Minibinder variants against the small subunit of phenylpropionate dioxygenase

The starting design was a helical minibinder of 75 residues, set against the small subunit of a bacterial phenylpropionate dioxygenase. All structures and effects on binding here are a prediction model's estimates, presumably sensible but never measured.

Target sequence: MNFENERLATRLVVSEGQLLDSRDWDGWLDLYLTNAEYWIPCWRDELDSTNDPKTELSMIYYSERAGLEDRVYRIKTGRSLASTPLPRTCHIITPTSFKDIGNSFFEVKSNWATFSYKNGTEHYFFGGQIHTLFLDNDKMKIAKRKVLVMNEIIPNVLDIYSV

Starting binder: SPEAEAKIRKIAEEFIQSKKKLKRMLGQALRDMVNNPDDSAEDWFGESAKELVAGFKKEGKELILDEKGVLRDII

Co-folded model of the target and the binder:
């Protein structure tokens, strides 16, 4: 039923931010299919982002979850200088549309903002995003996440907890 | 080396001041890599690290990465 699937899909999208804010990295990774794509394109100009992660620059691109697992490993083991110390974050996420795209796949668009504090400095990131979700035995999973970062200036490292 | 680091930072700052948006993003990437010397280009950009290298080549620069993909120099 579309109402139940919309509820599950939009709850997953909102809960992703809560998992990141609580530093529940394993819970966050578990939202993703093992073959999920994760993509943060760059802006080519004022209006257009880069369109093909295989031939154009991205801020981050992984064709499968293993890349996200490597990032989490580096955070958990203290091997990421950029994530030491981890910032305090607060994700604000508002789903804006839901679409059944067939074959147990769904699409949720959302607006997002992440407020961040680290080392005496506050910063924010903001934008729009598109989740492609797959319903796997009554549990929604992320098959693809595309994140547009609307900030012009990214003054330091952008990482998984920033978006 | 300190000489390579200084060169990378100078180029990063020049690129960050560019009127071309992708060139500014390349400059920010250089700054982030030199500020995080234990991290490979793939650690930060994932599979887009090769497009980063290609982007610098279009701007007349070659990234020198070690066997782990860590930025060592730019020429």
């Amino acid at each position: 039923m579309n109402f139940e699937n919309e509820r599950l899909a939009t709850r997953l999208v909102v809960s992703e931010g809560q998992l990141l804010d609580s530093r529940d990295w394993d819970g966050w990774l578990d939202l993703y299919l093992t073959n999920a794509e994760y993509w943060i394109p760059c802006w080519r100009d004022e209006l257009d982002s880069t369109n093909d992660p295989k031939t154009e620059l991205s801020m981050i691109y992984y064709s499968e979850r293993a890349g996200l697992e490597d990032r989490v490993y580096r955070i958990k083991t203290g091997r990421s200088l950029a994530s030491t110390p981890l910032p305090r974050t607060c994700h604000i996420i508002t789903p804006t549309s839901f679409k059944d795209i067939g074959n147990s796949f769904f699409e949720v668009k959302s607006n997002w903002a992440t407020f961040s504090y680290k080392n005496g400095t506050e910063h924010y990131f903001f934008g729009g995003q598109i989740h492609t979700l797959f319903l796997d035995n009554d549990k929604m999973k992320i098959a693809k996440r595309k994140v547009l970062v609307m900030n012009e200036i990214i003054p330091n490292v952008l990482d998984i907890y920033s978006v | 080396s300190p000489e390579a680091e200084a060169k990378i930072r100078k180029i990063a700052e020049e690129f960050i001041q560019s009127k071309k948006k992708l060139k500014r993003m390349l400059g920010q990437a250089l700054r982030d890599m030199v500020n995080n010397p234990d991290d490979s280009a793939e650690d930060w950009f994932g599979e887009s690290a090769k497009e980063l290298v290609a982007g610098f080549k279009k701007e007349g620069k070659e990234l020198i990465l070690d066997e782990k993909g860590v930025l060592r120099d730019i020429i």

Binder helix 2 lay across target residues C42 to D45 and E152 to V157. The following loop and helix 3 reached target R71, R74, L81 and A82, while helix 4 ran along target T55 to S63. Binder F45 and E47 both formed backbone-to-backbone hydrogen bonds with Y61, on a target strand. Each trial was made on, and compared with, the best design so far, called the incumbent.

Trial 1 was G46S, in the loop between helices 3 and 4, where the glycine grazed target Y61 and Y62. The edit yielded a binder predicted to grip the target far less firmly than the incumbent. The variant could not be placed reliably. This turn may have no room for a side chain, or may need backbone angles that favor glycine.

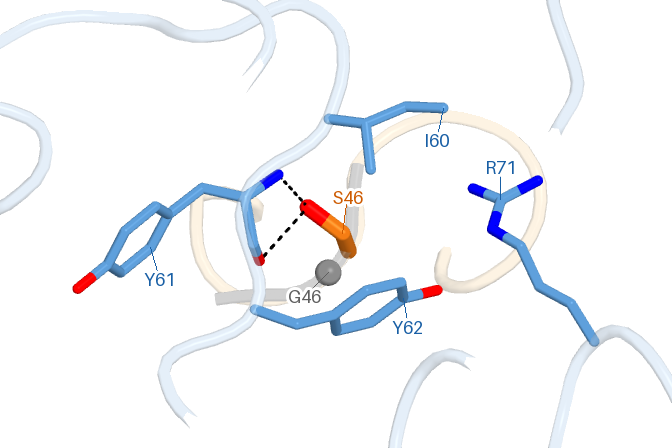
Binder edit G46S beside target I60, Y61, Y62 and R71, with the old residue in gray, the new one in orange and target residues in blue. Dashes in these pictures mark polar contacts in a single prediction; only those that persist from model to model count as bonds in the text.

Trial 2 was M25Y+R31N+D32H+N36M, in helix 2 and the next loop. Binder M25 had touched target C42 and M59, and binder D32 target V157. Binder R31 and N36 had hydrogen-bonded to the backbones of target I154 and A82, respectively. With these edits, predicted binding appeared greatly diminished. No trustworthy pose emerged. Crowding by the new rings or lost hydrogen bonds could be responsible, but no edit was isolated.

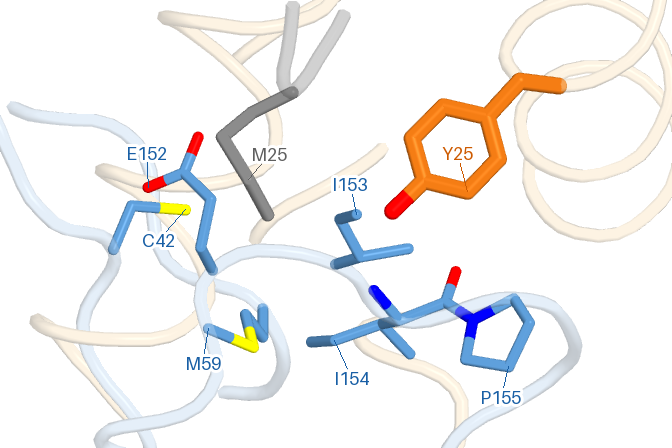
M25Y, overlaid on the incumbent's pose, with target C42, M59 and E152 to P155.

Trial 3 was D32W+D43N+S48V+E51M, spanning helices 2 to 4. In that order, the old residues had touched target V157, formed a salt bridge with target R74, hydrogen-bonded to the target S58 backbone and lain against target T55 to L57. The computed verdict on this variant was an impaired binder. Its placement was uncertain. Asparagine lacks aspartate's charge and valine lacks serine's hydroxyl, so lost polar contacts may have contributed.

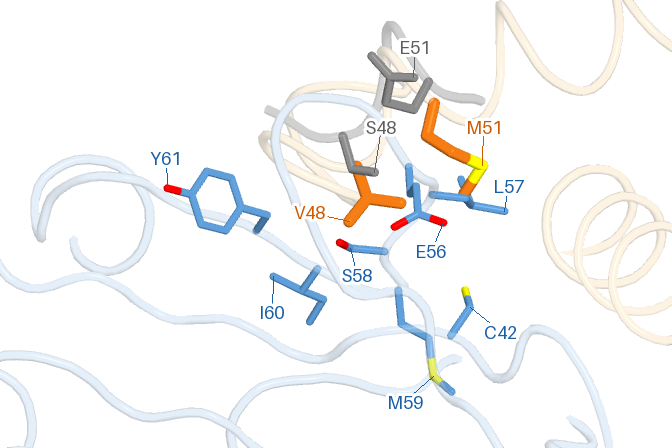
E51M and S48V, overlaid on the incumbent's pose, with target C42 and E56 to Y61.

Trial 4 was K50E, reversing the charge of a helix 4 residue that only brushed target K54. Once it was made, the binder was expected to grip about as tightly as the incumbent, which was kept. E50 found no lasting partner, suggesting a peripheral position. Elsewhere, binder D38 met target L81, and binder D39 lost its salt bridge with target R74.

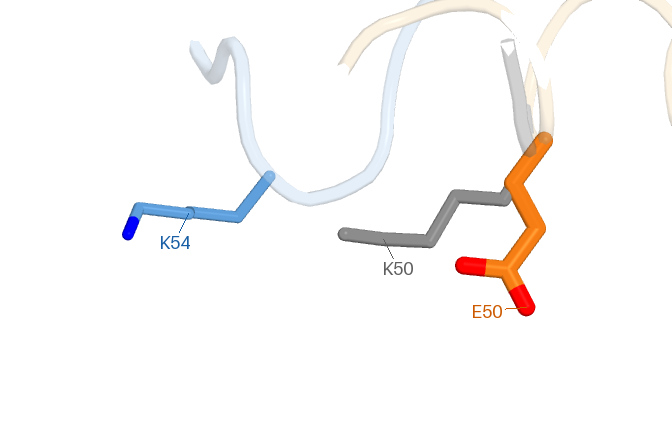
K50E with target K54.

Trial 5 was S48Y, at the helix 4 serine that sat against target S58 and bonded to its backbone. This yielded a binder modelled to hold the target much less firmly than the incumbent. No dependable pose was found. The site probably suits a small hydrogen-bond donor, which would also fit the result of the set containing S48V.

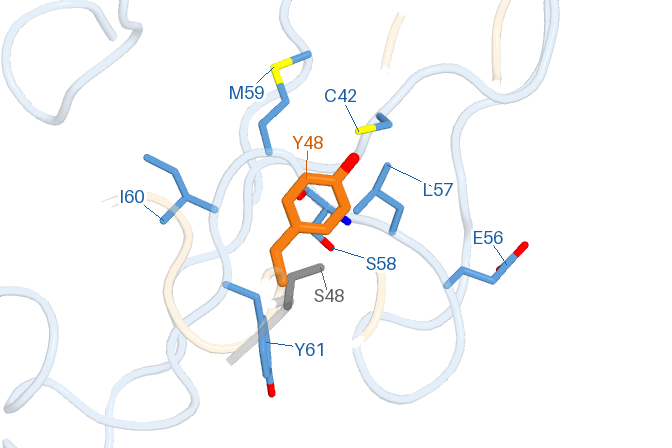
S48Y, overlaid on the incumbent's pose, with target C42 and E56 to Y61.

Trial 6 was W44L, in helix 3. The tryptophan had rested against target A82 and V157, with its backbone bonded to target R71. In the presence of W44L, predicted binding appeared greatly enhanced, and the variant became the incumbent. L44 kept the R71 bond and the V157 contact but left A82. Binder D39 now touched target L81 and bonded to the backbones of L81 and A82. The smaller hydrophobic side chain plausibly let the binder's loop settle against the target's.

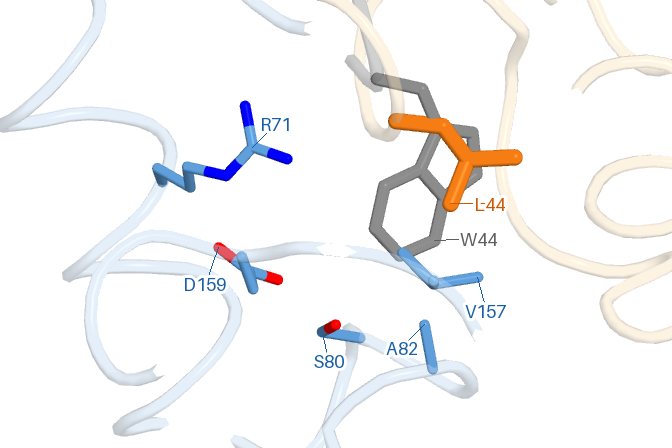
W44L with target R71, S80, A82, V157 and D159.

Trial 7 was D39V, at that same loop aspartate, which lay against target S80 and L81 besides making its backbone bonds. The predicted verdict was a severely impaired binder. V39 made no stable contact, and binder N36 lost its hold on target A82. A valine side chain cannot accept hydrogen bonds, which probably loosened the loop.

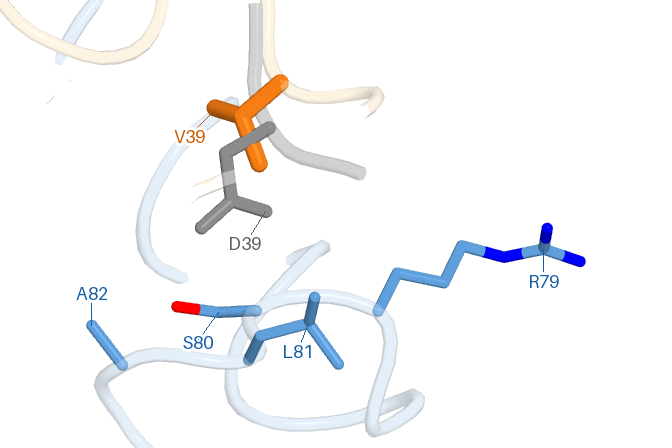
D39V with target R79, S80, L81 and A82.

Trial 8 was R24Y, at a helix 2 arginine that formed a salt bridge with target E152. Once it was made, the binder was predicted to grip far more loosely than the incumbent. Y24 leaned on target I153 instead. Binder K21 lost contact with target R44, and binder R31 lost a bond to the target P155 backbone. Ring packing apparently could not replace charge pairing at this acidic spot.

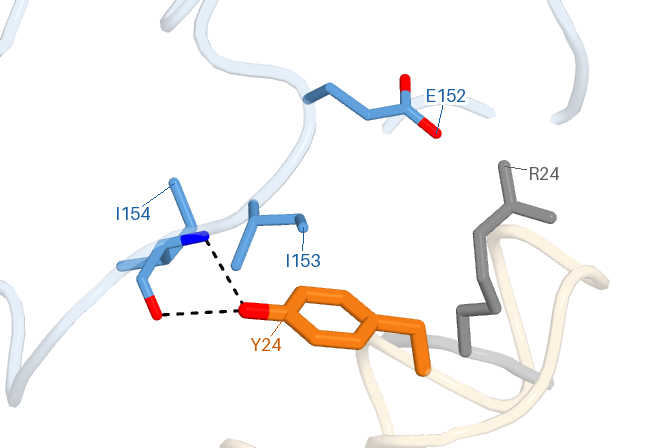
R24Y with target E152, I153 and I154.

Trial 9 was K21M+R24K+E51K+L52Q. In helix 2, K21 had paired with target E46 and E152, and R24 with the latter. In helix 4, E51 had touched target T55 to L57, and L52 target L57. The edits yielded a binder with a much weaker computed grip than the incumbent's. Its pose was too uncertain to read. A shorter cation at position 24 or a polar group against target L57 might have cost something, but the effects were inseparable.

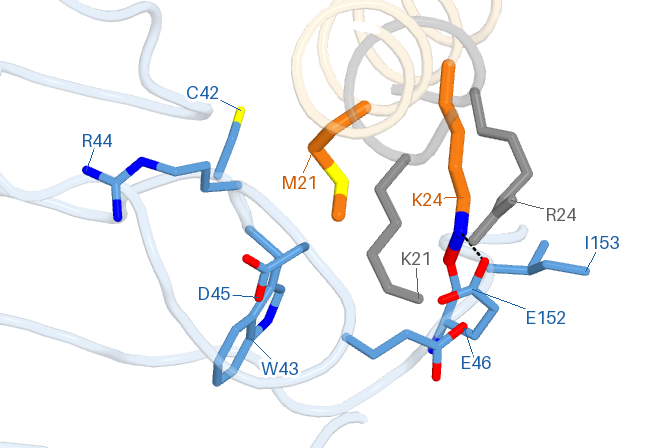
K21M and R24K with target C42 to E46, E152 and I153.

Trial 10 was K21V. Besides making its salt bridges, this lysine had lain along target W43 to E46. With K21V present, modelled binding appeared enhanced, and the edit joined W44L in the incumbent. V21 covered the same stretch without a charge. Binder R24 gained a salt bridge with target E46 and binder L22 reached target L57, although binder R31, N36 and P37 lost contacts. Compact packing seemed sufficient here, with R24 taking over the charge pairing.

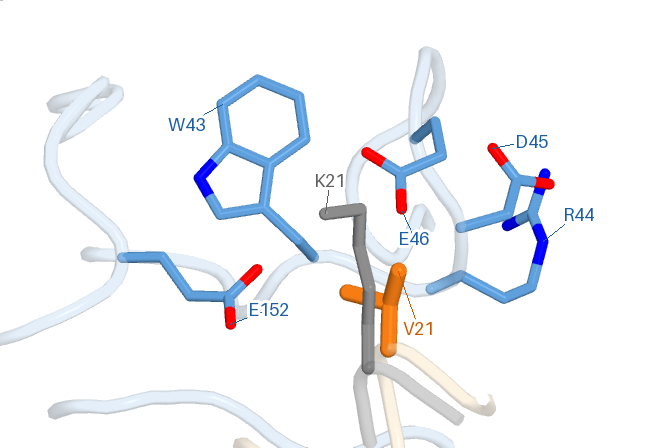
K21V with target W43 to E46 and E152.

Trial 11 was Q28I+A29H+D32M+E51N. In helix 2, Q28 had bonded to the backbones of target E152 and I154, A29 had lacked a regular partner, and D32 had touched target V157. Binder E51 had lain against target T55 to L57. The computed verdict was an improved binder, and all four edits entered the incumbent.

Binder I28 lay against target E152 and I154, and binder M32 against target I154 and V157. Binder H29 reached target L57 and M59 and bonded to the S58 backbone, while binder N51 bonded to the backbones of target P53 and E56. Binder M25 traded target M59 for W43 and E152, and binder R31 lost its bond to target I154. Nonpolar cover for I154 and V157 and the new hydrogen bonds may both have helped, though no single edit could be credited.

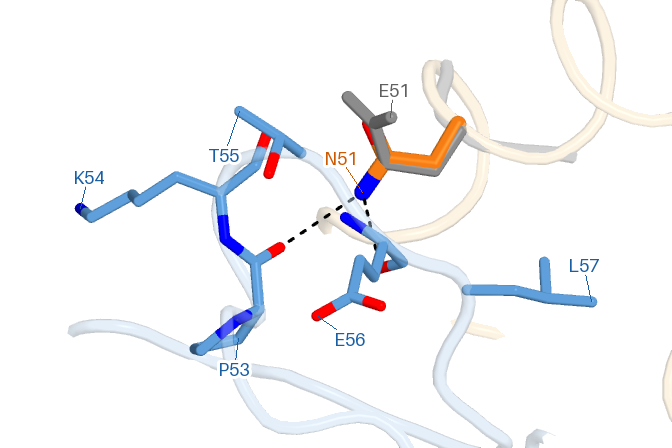
E51N with target P53 to L57.

Trial 12 was E47Q, in helix 4. The glutamate had run along target Y61 to S63, hydrogen-bonding to Y61 and S63. Once the edit was made, the expected grip was about as tight as the incumbent's, and E47 was retained. Q47 reproduced every contact, so hydrogen bonding probably mattered more than charge.

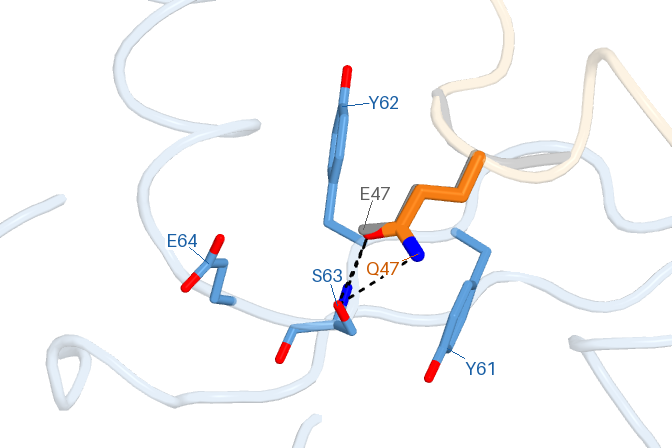
E47Q with target Y61 to E64.

Trial 13 was L52I, at the helix 4 leucine resting on target L57. It yielded a binder predicted to grip about as firmly as the incumbent and was not carried forward. I52 still met L57, and either isomer seemed adequate there. Binder M32 added contact with target L158 and binder N51 a bond to the target K54 backbone, without evident benefit.

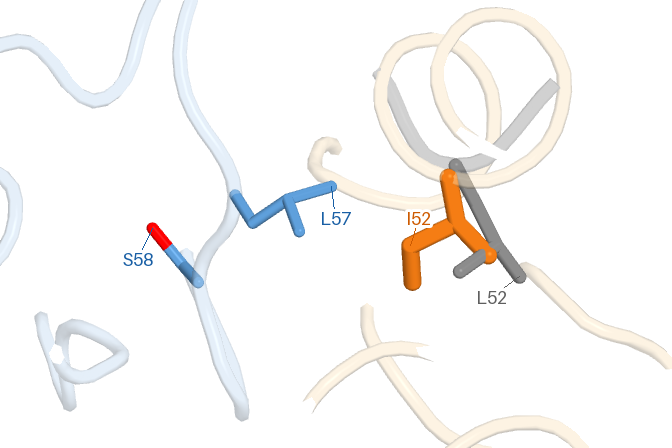
L52I with target L57 and S58.

Trial 14 was N35E, at a helix 2 residue that skimmed target P155 and N156. In its presence, computed binding appeared essentially unaffected, and the incumbent stood. E35 only grazed N156, so the added charge probably lay too near the rim to matter.

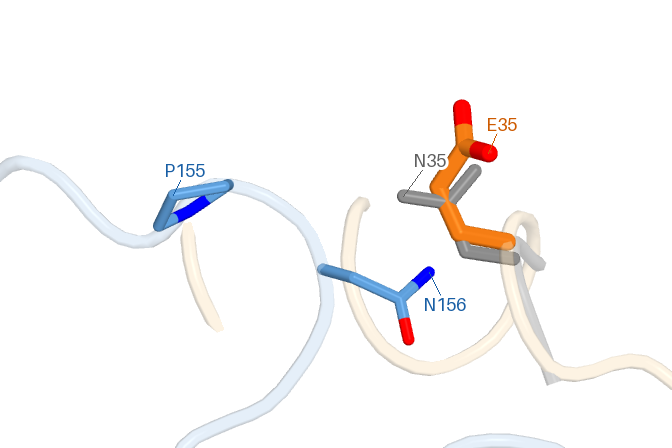
N35E with target P155 and N156.

Trial 15 was M25I+I28Y+D39Q+F45M. Binder M25 had touched target C42, W43 and E152, and binder I28 target E152 and I154. Binder D39 was by then paired with target R74 again, and binder F45 held its backbone bond to target Y61. The predicted verdict was an impaired binder.

I25 lost target W43, Y28 left target I154 for I153 and bonded to E152, and Q39 exchanged the salt bridge for a bond to target S80. M45 kept the backbone bond and touched target L57, but binder L26 and H29 both lost L57, and H29 its bond to target S58. Disturbed helix 2 packing may have outweighed the gains, though no one edit could be blamed.

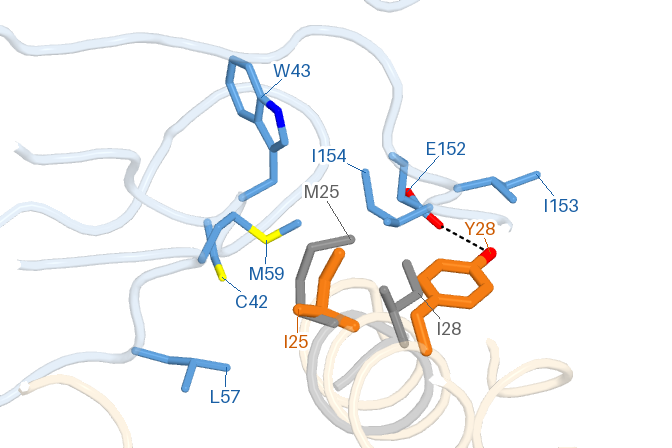
M25I and I28Y with target C42, W43, L57, M59 and E152 to I154.

Trial 16 was N35I+D43E+G46V+N51L. Binder N35 and G46 had made only glancing contacts, D43 had engaged target R71 and R74, and N51 had bonded to the backbones of target P53 and E56. Once these edits were made, the binder was expected to grip far more loosely than the incumbent. It could not be positioned with confidence. G46V was a natural suspect given the G46S result, although leucine at position 51 also lacks the amide for those backbone bonds.

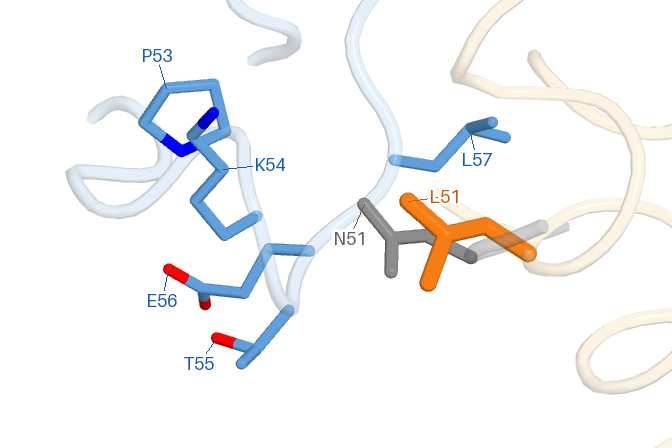
N51L with target P53 to L57.

Trial 17 was L26I+L44I+F45D+E47Q. Binder L26, in helix 2, had touched target L57. Through their backbones, L44 had bonded to target R71, and F45 and E47 to target Y61. The set yielded a binder predicted to grip much less firmly than the incumbent. No reliable pose resulted. E47Q had been neutral alone, so the likelier causes were a charge beside the target strand or β-branched residues in the helices.

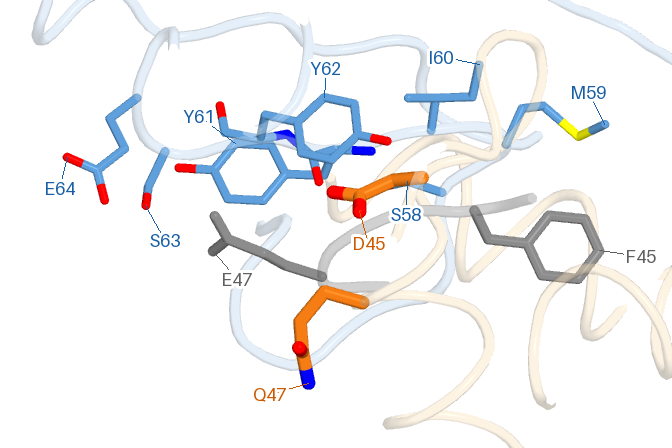
E47Q and F45D, overlaid on the incumbent's pose, with target S58 to E64.

The best design overall was the trial 11 variant, carrying K21V+Q28I+A29H+D32M+W44L+E51N. It was predicted to bind far better than the start, with a confidently modelled interface.

Final binder: SPEAEAKIRKIAEEFIQSKKVLKRMLGIHLRMMVNNPDDSAEDLFGESAKNLVAGFKKEGKELILDEKGVLRDII

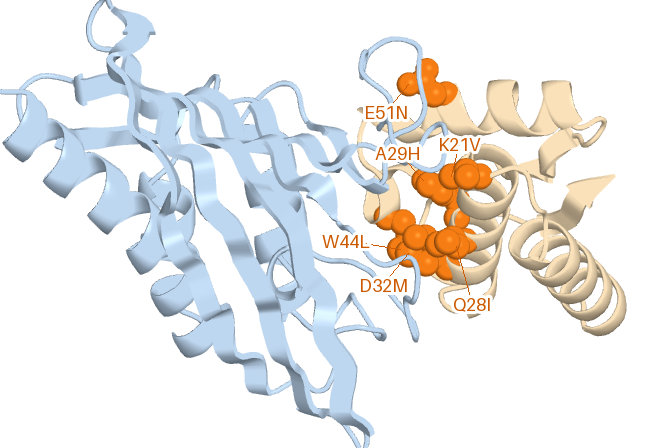
The final complex, with the target in pale blue, the binder in pale orange and side chains that differ from the start as orange spheres.

Along binder helix 2, the predictions favored a mostly nonpolar face with a well-placed cation: compact V21 against target W43 to E46, and R24 paired with target E46 and E152. Binder M25, L26, I28 and M32 covered target C42, W43, L57, I154 and V157, while binder H29 and, in helix 4, N51 supplied hydrogen bonds to the target backbone. Positions 28, 29, 32 and 51 were supported only as a group.

Beyond helix 2, the predictions favored aspartate at binder position 39, leucine over tryptophan at 44, glycine at 46, a small hydrogen-bond donor at 48 and an aliphatic residue at 52. The best design also kept binder D43 against target R74, and the backbone pairing of binder positions 45 and 47 with target Y61. Binder positions 35, 47 and 50 tolerated the charge changes tried. The clearest things to avoid, by these predictions, were a side chain at 46, a bulky ring at 44 or 48, a nonpolar residue at 39 and loss of the arginine at 24.